The surface that the nanobody covered on bacterial archease lay along the edge of a β-sheet, where a strand runs beside a helix bearing hydrophobic side chains. Charged residues bordered this patch, and the target's N-terminal segment lay nearby.

The target sequence was: MKNFEVLEHTADIGGRVYGRDVIELFLNAAELLYYLAGVKYAGEGKTAKIELTSLTMEELLVKFLNELIYYMEMEKMGGKITRLSIGKKKEGLNLLCEMTGKSISVEREIKAATYHNLRIAEEEKGTFVSEIIFDI

The starting nanobody was: QVQLVESGGGLVQAGGSLRLSCAASGSDIHRYNMGWYRQAPGKQREVVATSDPRGTTTYADSVKGRFTISRDNDKNTVDLQMNNLKPEDTADYYCRAFRRDGEVWYEMYWGQGTQVTVSS

Computed backbone of the complex, before any changes:
Amino acid sequence: MKNFEVLEHTADIGGRVYGRDVIELFLNAAELLYYLAGVKYAGEGKTAKIELTSLTMEELLVKFLNELIYYMEMEKMGGKITRLSIGKKKEGLNLLCEMTGKSISVEREIKAATYHNLRIAEEEKGTFVSEIIFDI
Amino acid sequence: QVQLVESGGGLVQAGGSLRLSCAASGSDIHRYNMGWYRQAPGKQREVVATSDPRGTTTYADSVKGRFTISRDNDKNTVDLQMNNLKPEDTADYYCRAFRRDGEVWYEMYWGQGTQVTVSS
């Protein structure tokens, strides 16, 4: 099973992301983002911690990707996710992410992940799929 | 929190063997689905072998018969014995711990990786 495949149509850029569980889907979405941006790793970086909340899993995915875009653009940092947890709390979903970031440069600036027609679907048992479109 | 540290990587000639070890701390691995993954330059990360809490194992087709995953809950380790190594096994190898607690709680940890280079 592919982790992701690039979708090139119209002026937008994006891809279809796969996972055997929700955690893999989120991790493979991060890989798609880094691939589309043309990330080059330059050196050692710092750890980063991300905590997000949302009402839906789709919203959480977009928030997660937009947080990564923030780190890429503002901190010049991207990297290996060392911890990822997603769970339900009283008021919605909670995501905790830790990563060991590296200094990066990018070939293409990506402004945001979009909500447009975003769905996370199970095509067959144990296969989660989402199509993600980014603004550039 | 779980911390994972891989060891045992290195340079080896084709046909040789290596044993990778993943030492876990911070929690007992007996409740976790443990796995070895690898990523070669320019390729997507792929699963190599897994071991669930009940001892059920799976292997990628490309490594069946050559690699063996084993866990030792007393030592809190998960090893990958790699035999008959091929140049295409060259990659960074990563240990992963994963579990689902209840209906919607997912928890995952990765190690930092260990490099394996198989020379032809």
């Amino acid at each position: 099973m592919k982790n992701f495949e690039v979708l090139e149509h119209t002026a937008d850029i994006g891809g279809r992301v796969y996972g055997r569980d929700v955690i893999e889907l989120f991790l493979n979405a991060a890989e798609l983002l880094y691939y589309l941006a043309g990330v080059k790793y330059a050196g050692e970086g710092k750890t980063a911690k991300i905590e997000l909340t949302s009402l839906t899993m789709e919203e959480l995915l977009v928030k997660f990707l937009n947080e990564l875009i923030y780190y890429m653009e503002m901190e010049k940092m991207g990297g290996k996710i060392t911890r990822l947890s997603i769970g339900k709390k009283k008021e919605g979903l909670n995501l905790l992410c830790e990563m060991t970031g590296k200094s990066i440069s990018v070939e293409r600036e990506i402004k945001a992940a979009t909500y447009h027609n975003l769905r996370i679907a199970e095509e067959e048992k144990g296969t989660f799929v989402s199509e993600i479109i980014f603004d550039i | 929190q779980v911390q994972l540290v891989e060891s045992g990587g290195g340079l080896v000639q084709a046909g040789g063997s290596l044993r990778l070890s993943c030492a876990a701390s911070g929690s007992d691995i007996h409740r976790y689905n443990m796995g070895w993954y690898r990523q070669a330059p320019g390729k997507q990360r792929e699963v190599v072998a897994t071991s669930d809490p009940r001892g059920t194992t799976t292997y990628a087709d490309s490594v069946k018969g050559r690699f063996t995953i084993s866990r030792d809950n007393d030592k809190n380790t998960v090893d990958l014995q790699m035999n008959n190594l091929k140049p295409e096994d060259t990659a960074d190898y990563y240990c992963r711990a994963f579990r689902r607690d209840g209906e919607v709680w997912y928890e995952m940890y990765w190690g930092q990786g260990t490099q394996v280079t198989v020379s032809s």

Residues are numbered sequentially along each chain rather than by an antibody scheme. All structures and all changes in binding described here came from computation, not experiment.

At the outset, the binder's CDR3 and the framework following it ran along the target strand, with backbone hydrogen bonds from binder Y106, M108 and W110 to target I86, L84 and T82, respectively. Binder F98, Y106 and M108 lay against I23 on the target helix, and binder R96 formed a salt bridge with target D21. Framework residues Q44 and R45 met the target's N-terminal segment. Each round mutated the best design so far, termed the parent sequence.

The first round introduced E107D in CDR3, where the glutamate had only grazed target L84 and S85. The mutant was predicted to bind far better and became the parent sequence. The aspartate formed a salt bridge with target R83, while binder Y106 gained a backbone hydrogen bond to target S85 and binder W110 came against target L27. As the charge was unchanged, the shorter side chain probably placed its carboxylate better for the arginine.

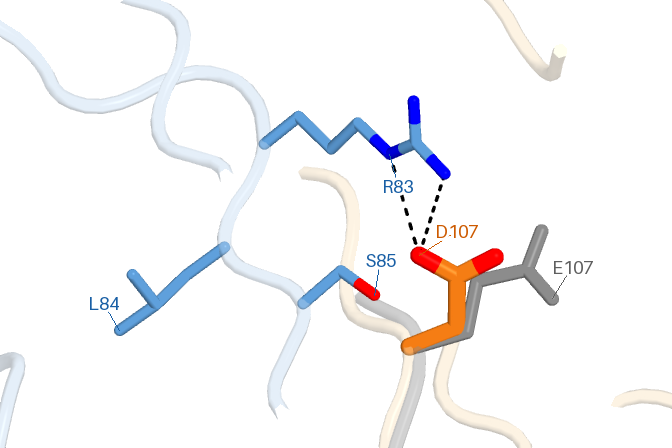
E107D is shown near target R83, L84 and S85, with the old side chain in gray, the new one in orange and target residues in blue. Dashes in these pictures mark polar contacts in a single prediction; the text counts only contacts that most of the models share.

Round 2 combined V104I and Y106P. The valine had rested against target K88, and the tyrosine had contacted target I23 while bonding through its backbone to S85 and I86. The pair was predicted to be severely damaging, and no reliable bound arrangement emerged. Proline lacks an amide hydrogen and restricts the backbone, so it may have disrupted the strand pairing, although the two mutations were not separated.

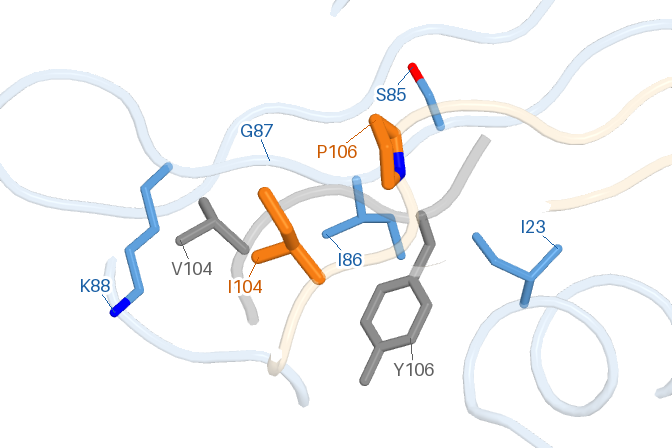
Y106P and V104I are shown with target I23 and S85 to K88.

In round 3, Y109H replaced a tyrosine that both lay against target R83 and hydrogen-bonded to it. Predicted binding was worse. Histidine kept the contact but lost the hydrogen bond, and the salt bridge between binder R96 and target D21 also disappeared. The smaller ring presumably could not place a polar group where the tyrosine hydroxyl had been.

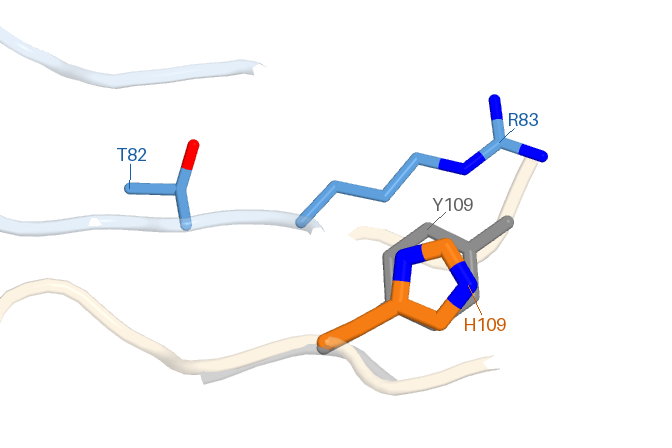
Y109H is shown beside target T82 and R83.

Round 4 made the same substitution, Y106H, at the tyrosine that touched target I23 and bonded to S85 and I86. This was predicted to destabilize the complex. The histidine still reached I23 and paired with I86, but the bond to S85 was gone. A smaller, more polar ring was probably a poorer cover for the hydrophobic isoleucine.

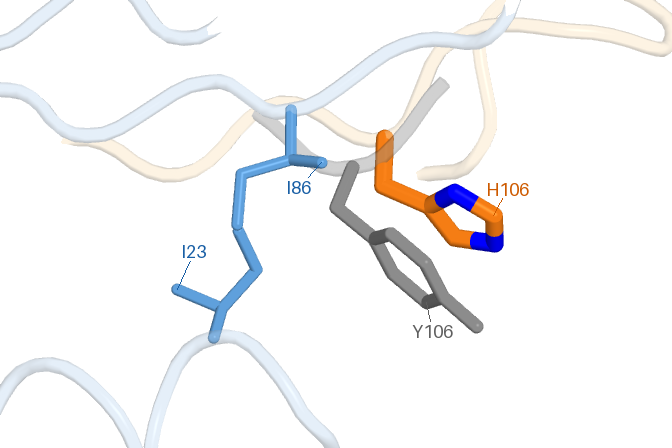
Y106H is shown with target I23 and I86.

Round 5 moved to CDR1 with N33T, at an asparagine that had no persistent contact with the target. The mutant was predicted to bind worse. Threonine made no lasting contact either, so the interface offered no explanation.

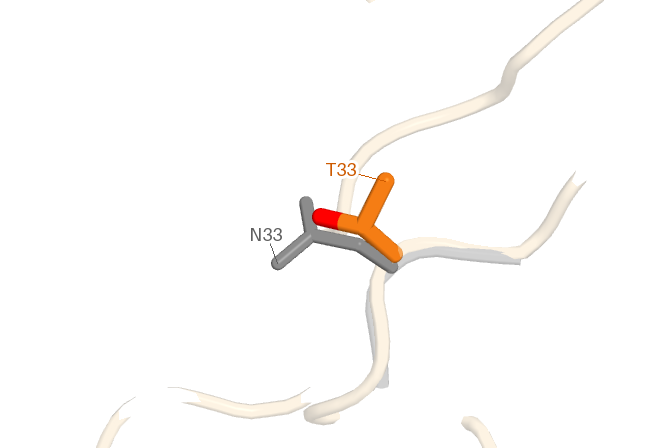
N33T is shown alone, with no target residue close enough to be drawn.

The methionine replaced by M108F in round 6 had nestled among target I23, L27 and L84 and paired with the L84 backbone. The change was predicted to be damaging. Phenylalanine retained these contacts, and hydrogen bonds appeared from binder Y37 to target E24 and from binder G111 to target K80. However, binder Y106 lost its bond to S85, and Y109 its bond to R83. The rigid ring may have fitted less easily than a flexible methionine, displacing its neighbors.

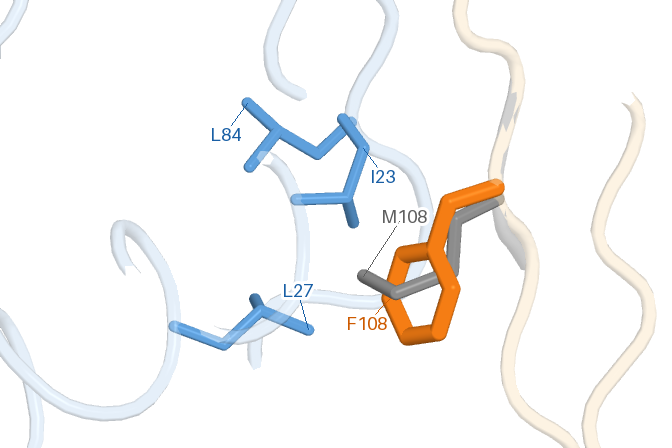
M108F is shown among target I23, L27 and L84.

Round 7 tested D107I at the aspartate that formed the salt bridge with target R83. A large destabilization was predicted, and the binder could not be placed on the target with any certainty. Isoleucine cannot pair with an arginine's charge, which probably accounted for much of the loss.

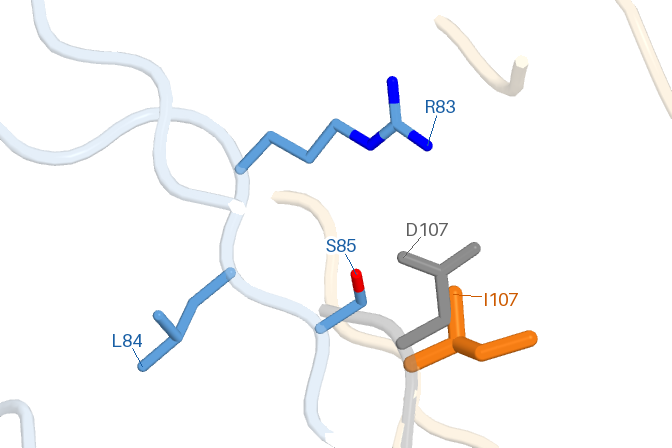
D107I is shown near target R83, L84 and S85.

In round 8, F98L shortened a CDR3 side chain that lay against target I23. The mutant was predicted to bind much better and was adopted as the parent sequence. Leucine only brushed target D21 and I23, binder Y106 gained contact with D21, and binder R96 lost its salt bridge to that residue. These contacts did not readily explain the gain, though removing bulk may have let Y106 settle more closely against the target.

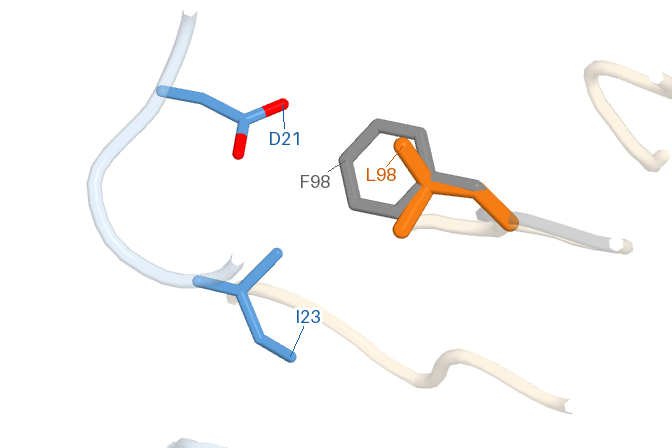
F98L is shown with target D21 and I23.

Round 9 returned to the salt-bridge partner of target R83 with D107T, which was predicted to be strongly damaging. Threonine hydrogen-bonded to target S85 instead, and binder Y109 also lost its bond to R83. New contacts of binder Y94 with target K80 and binder W105 with target N94 did not compensate. Together with the isoleucine result, this suggested that the position needed a negative charge, for which polarity alone was no substitute.

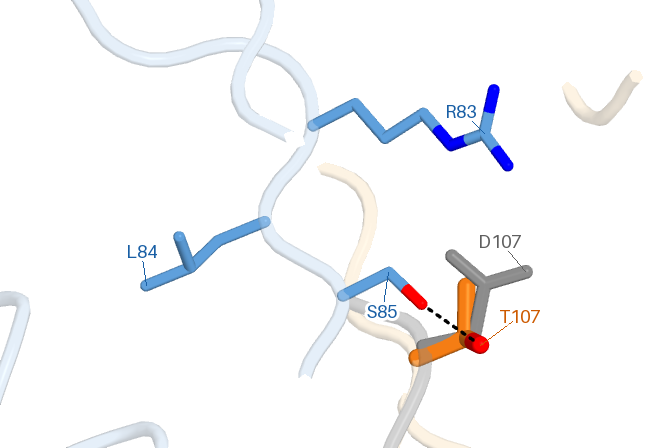
D107T is shown near target R83, L84 and S85.

Round 10 paired Y106D with Y109F. Y106 now touched target D21 and I23 and retained its bonds to S85 and I86, while Y109 lay against target R83 and hydrogen-bonded to it. The double mutant was predicted to bind far worse. Aspartate lost the D21 contact and the S85 bond, and phenylalanine, lacking a hydroxyl, stayed against R83 without bonding to it. Binder Y94 gained contact with target K80. Either mutation could have contributed to the decline.

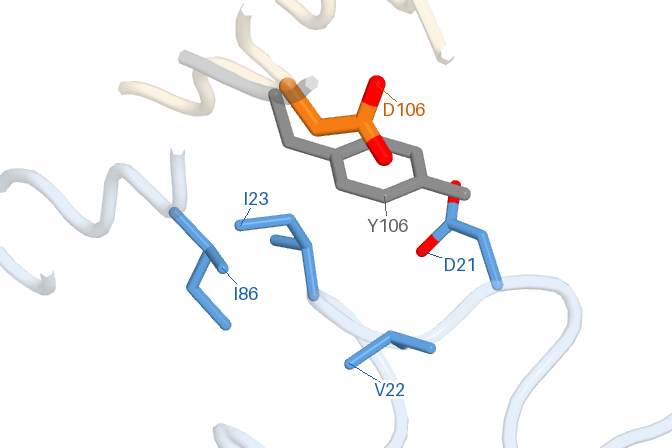
Y106D is shown with target D21, V22, I23 and I86.

In round 11, Y106D was made alone, again removing the ring from target D21 and I23. It too was predicted to destabilize the complex greatly. The same D21 contact and S85 bond were lost, although binder R100 formed a salt bridge with D21 and binder Y94 again met K80. A short carboxylate was probably ill suited to a site between a hydrophobic residue and another acid. This mutation was thus sufficient for a large predicted loss, leaving the cost of Y109F unknown.

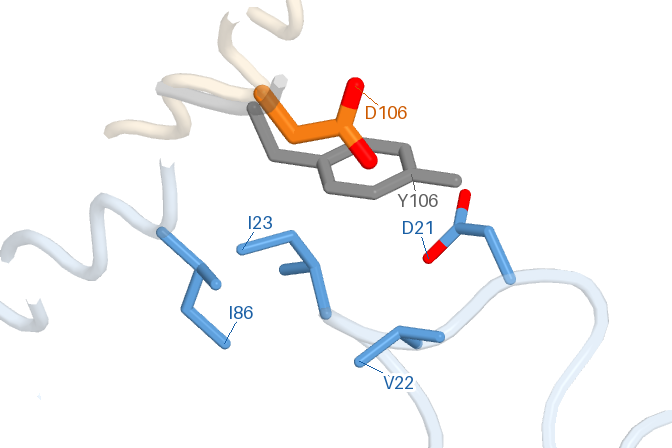
The single mutation Y106D is shown with target D21, V22, I23 and I86.

Round 12 combined Y106D with M108L, replacing both that tyrosine and the methionine that touched target I23 and L27 and paired with L84. Binding was again predicted to be far worse. Leucine preserved the methionine's contacts, while aspartate lost the same ones as before. Binder V104 gained a backbone bond to target K88, and binder W105 reached target S85 and N94. Leucine evidently did not rescue Y106D, but its own effect was not isolated.

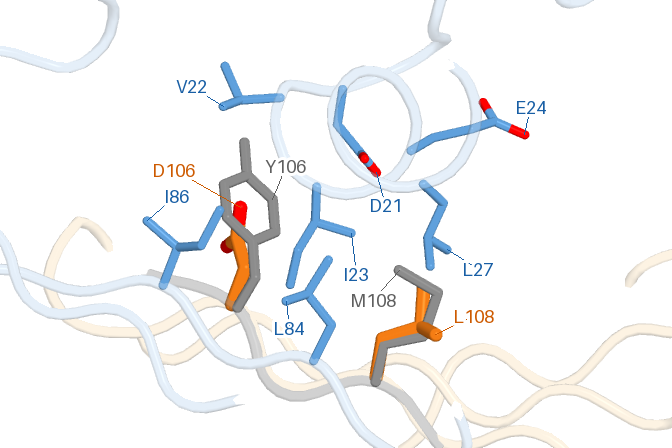
M108L and Y106D are shown with target D21 to E24, L27, L84 and I86.

With Y106K, round 13 put a positive charge in place of the ring beside target D21 and I23. The prediction was for much worse binding. Lysine touched both residues and still paired with I86, but it formed no salt bridge with D21. The S85 bond was lost, although binder W105 came against that serine. Since neither charge suited the position, the broad ring surface seemed to matter more than electrostatics.

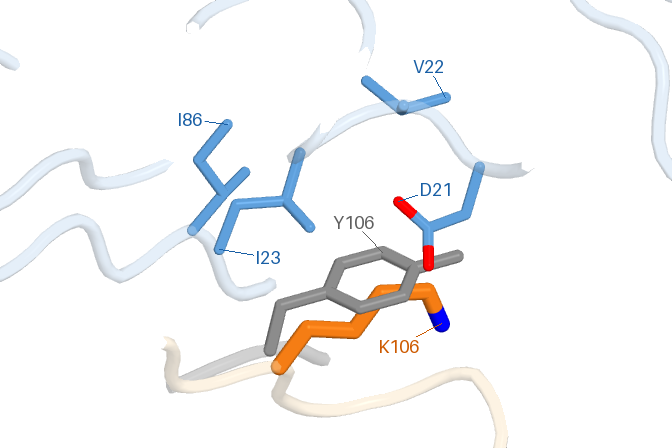
Y106K is shown with target D21, V22, I23 and I86.

Round 14 introduced Y106F, removing only the hydroxyl from the residue that contacted target D21 and I23. This was predicted to be tolerated, with essentially no change, and the parent sequence was retained. Phenylalanine reproduced the tyrosine's contacts, including the backbone bonds to S85 and I86. The six-membered aromatic ring therefore appeared to be the useful part of the side chain.

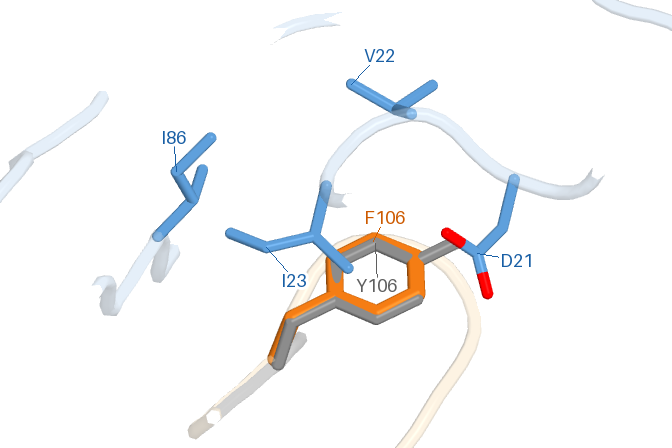
Y106F is shown with target D21, V22, I23 and I86.

In round 15, R99L and W105N were introduced together. The arginine had no stable target contact, whereas the tryptophan lay against target M57, I86, K88 and L93 and formed a backbone bond with I86. The combination was predicted to be advantageous and became the parent sequence. L99 likewise made no lasting contact. N105 exchanged the tryptophan's interactions for a hydrogen bond to the backbone of target K88, and binder V104 came against that lysine. The large ring was apparently dispensable, but the gain could not be assigned to either mutation alone.

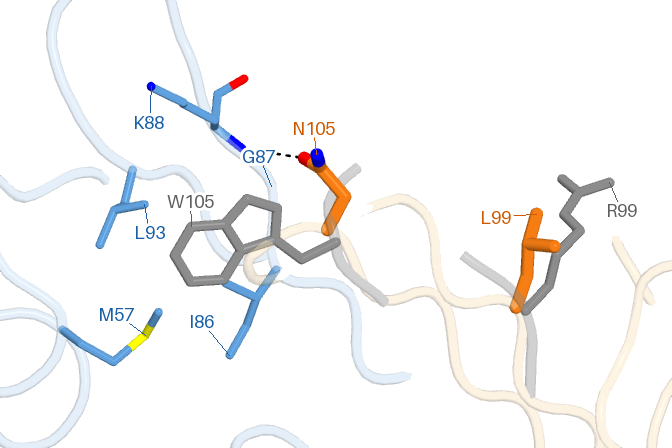
W105N and R99L are shown with target M57, I86, G87, K88 and L93.

Round 16 combined N105A and Y106L. The asparagine had bonded to the backbone of target K88, and the tyrosine by now covered target D21, V22 and I23. The pair was predicted to destabilize the complex severely. Alanine lost the hydrogen bond and only skimmed target I86 and G87, while leucine kept the backbone bonds, D21 and I23 but no longer reached V22. Loss of the aromatic ring was a plausible cause, though alanine may also have contributed.

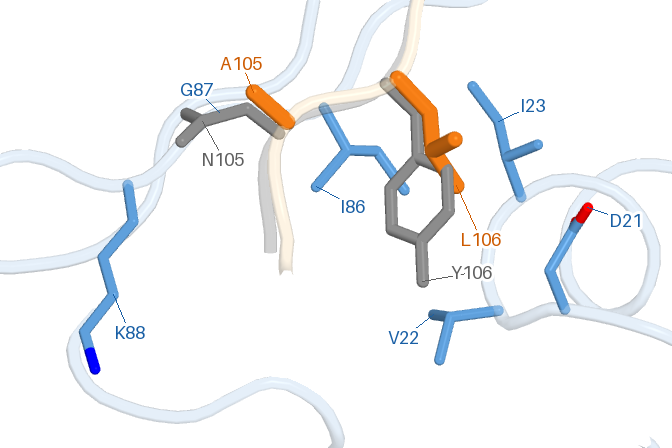
Y106L and N105A are shown with target D21 to I23 and I86 to K88.

In round 17, N105G removed the side chain that hydrogen-bonded to the target K88 backbone. Predicted binding was about the same, and the parent sequence was kept. Glycine, like alanine, made only faint contact with target I86 and G87. The hydrogen bond thus seemed unnecessary, which pointed toward Y106L in the preceding round. That inference remained tentative, because glycine and asparagine both adopt backbone conformations that alanine disfavors.

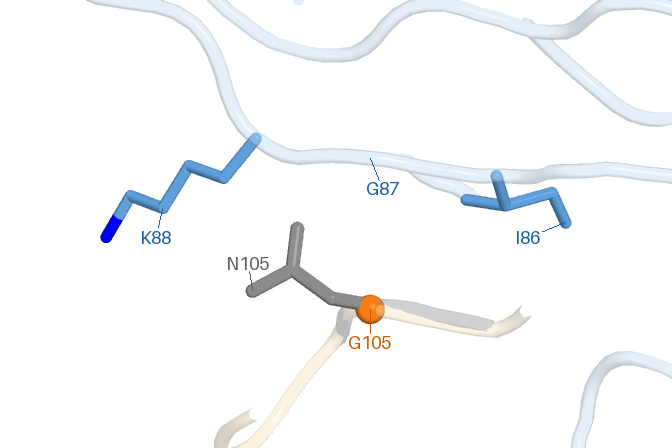
N105G is shown near target I86, G87 and K88.

Round 18 tested Y109W, enlarging the ring that lay against target R83 and hydrogen-bonded to it. The mutant was predicted to bind worse. Tryptophan, like histidine, maintained the contact without the hydrogen bond, suggesting that tyrosine's advantage lay in the placement of its hydroxyl.

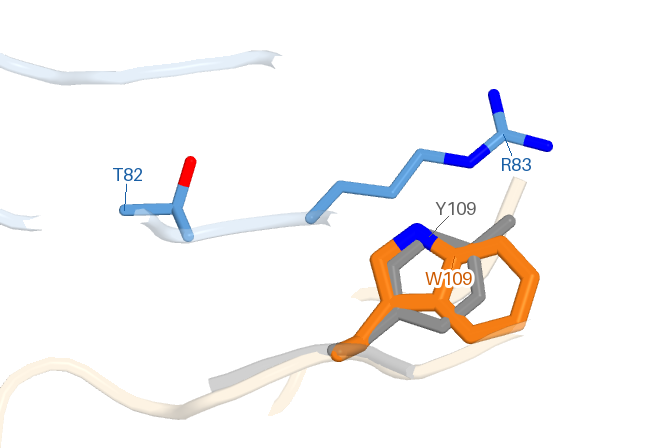
Y109W is shown beside target T82 and R83.

The best design overall was therefore that of round 15, carrying F98L, R99L, W105N and E107D. It was predicted to bind far better than the starting nanobody, and its interface was modelled with confidence.

Its sequence was: QVQLVESGGGLVQAGGSLRLSCAASGSDIHRYNMGWYRQAPGKQREVVATSDPRGTTTYADSVKGRFTISRDNDKNTVDLQMNNLKPEDTADYYCRALLRDGEVNYDMYWGQGTQVTVSS

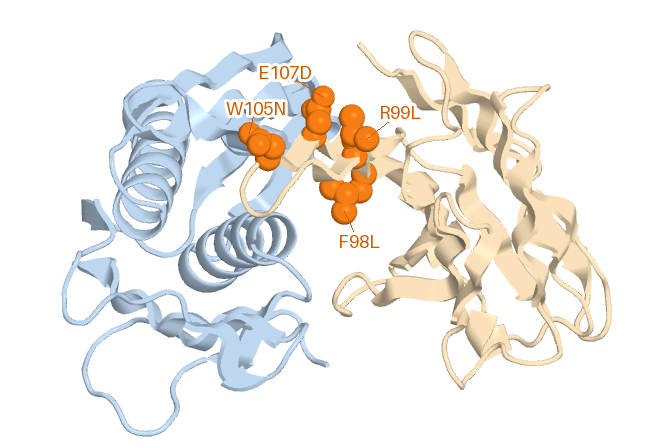
The whole final complex is shown with the target in pale blue, the binder in pale orange and the side chains that differ from the start as orange spheres.

Overall, the predictions favored a binder that paired its backbone with target T82, L84 and I86 and presented suitable side chains on both faces of that strand. On the helix side, they favored tyrosine or phenylalanine at binder position 106, over target D21, V22 and I23, and methionine rather than phenylalanine at 108, among I23, L27 and L84. Leucine was preferred to phenylalanine at 98. On the other face, target R83 was best served by aspartate at 107 and tyrosine at 109. Position 105 accepted asparagine or glycine, and leucine at 99 was supported only in combination with W105N. The final model also included a salt bridge from binder R100 to target D21 and framework contacts with target N3, F4, R20 and K80, none tested by mutation.

The predictions argued against histidine or either charge at 106, glutamate or an uncharged residue at 107, histidine or tryptophan at 109, and threonine at 33. Proline and leucine at 106 were also suspect, although each was tested only alongside another mutation.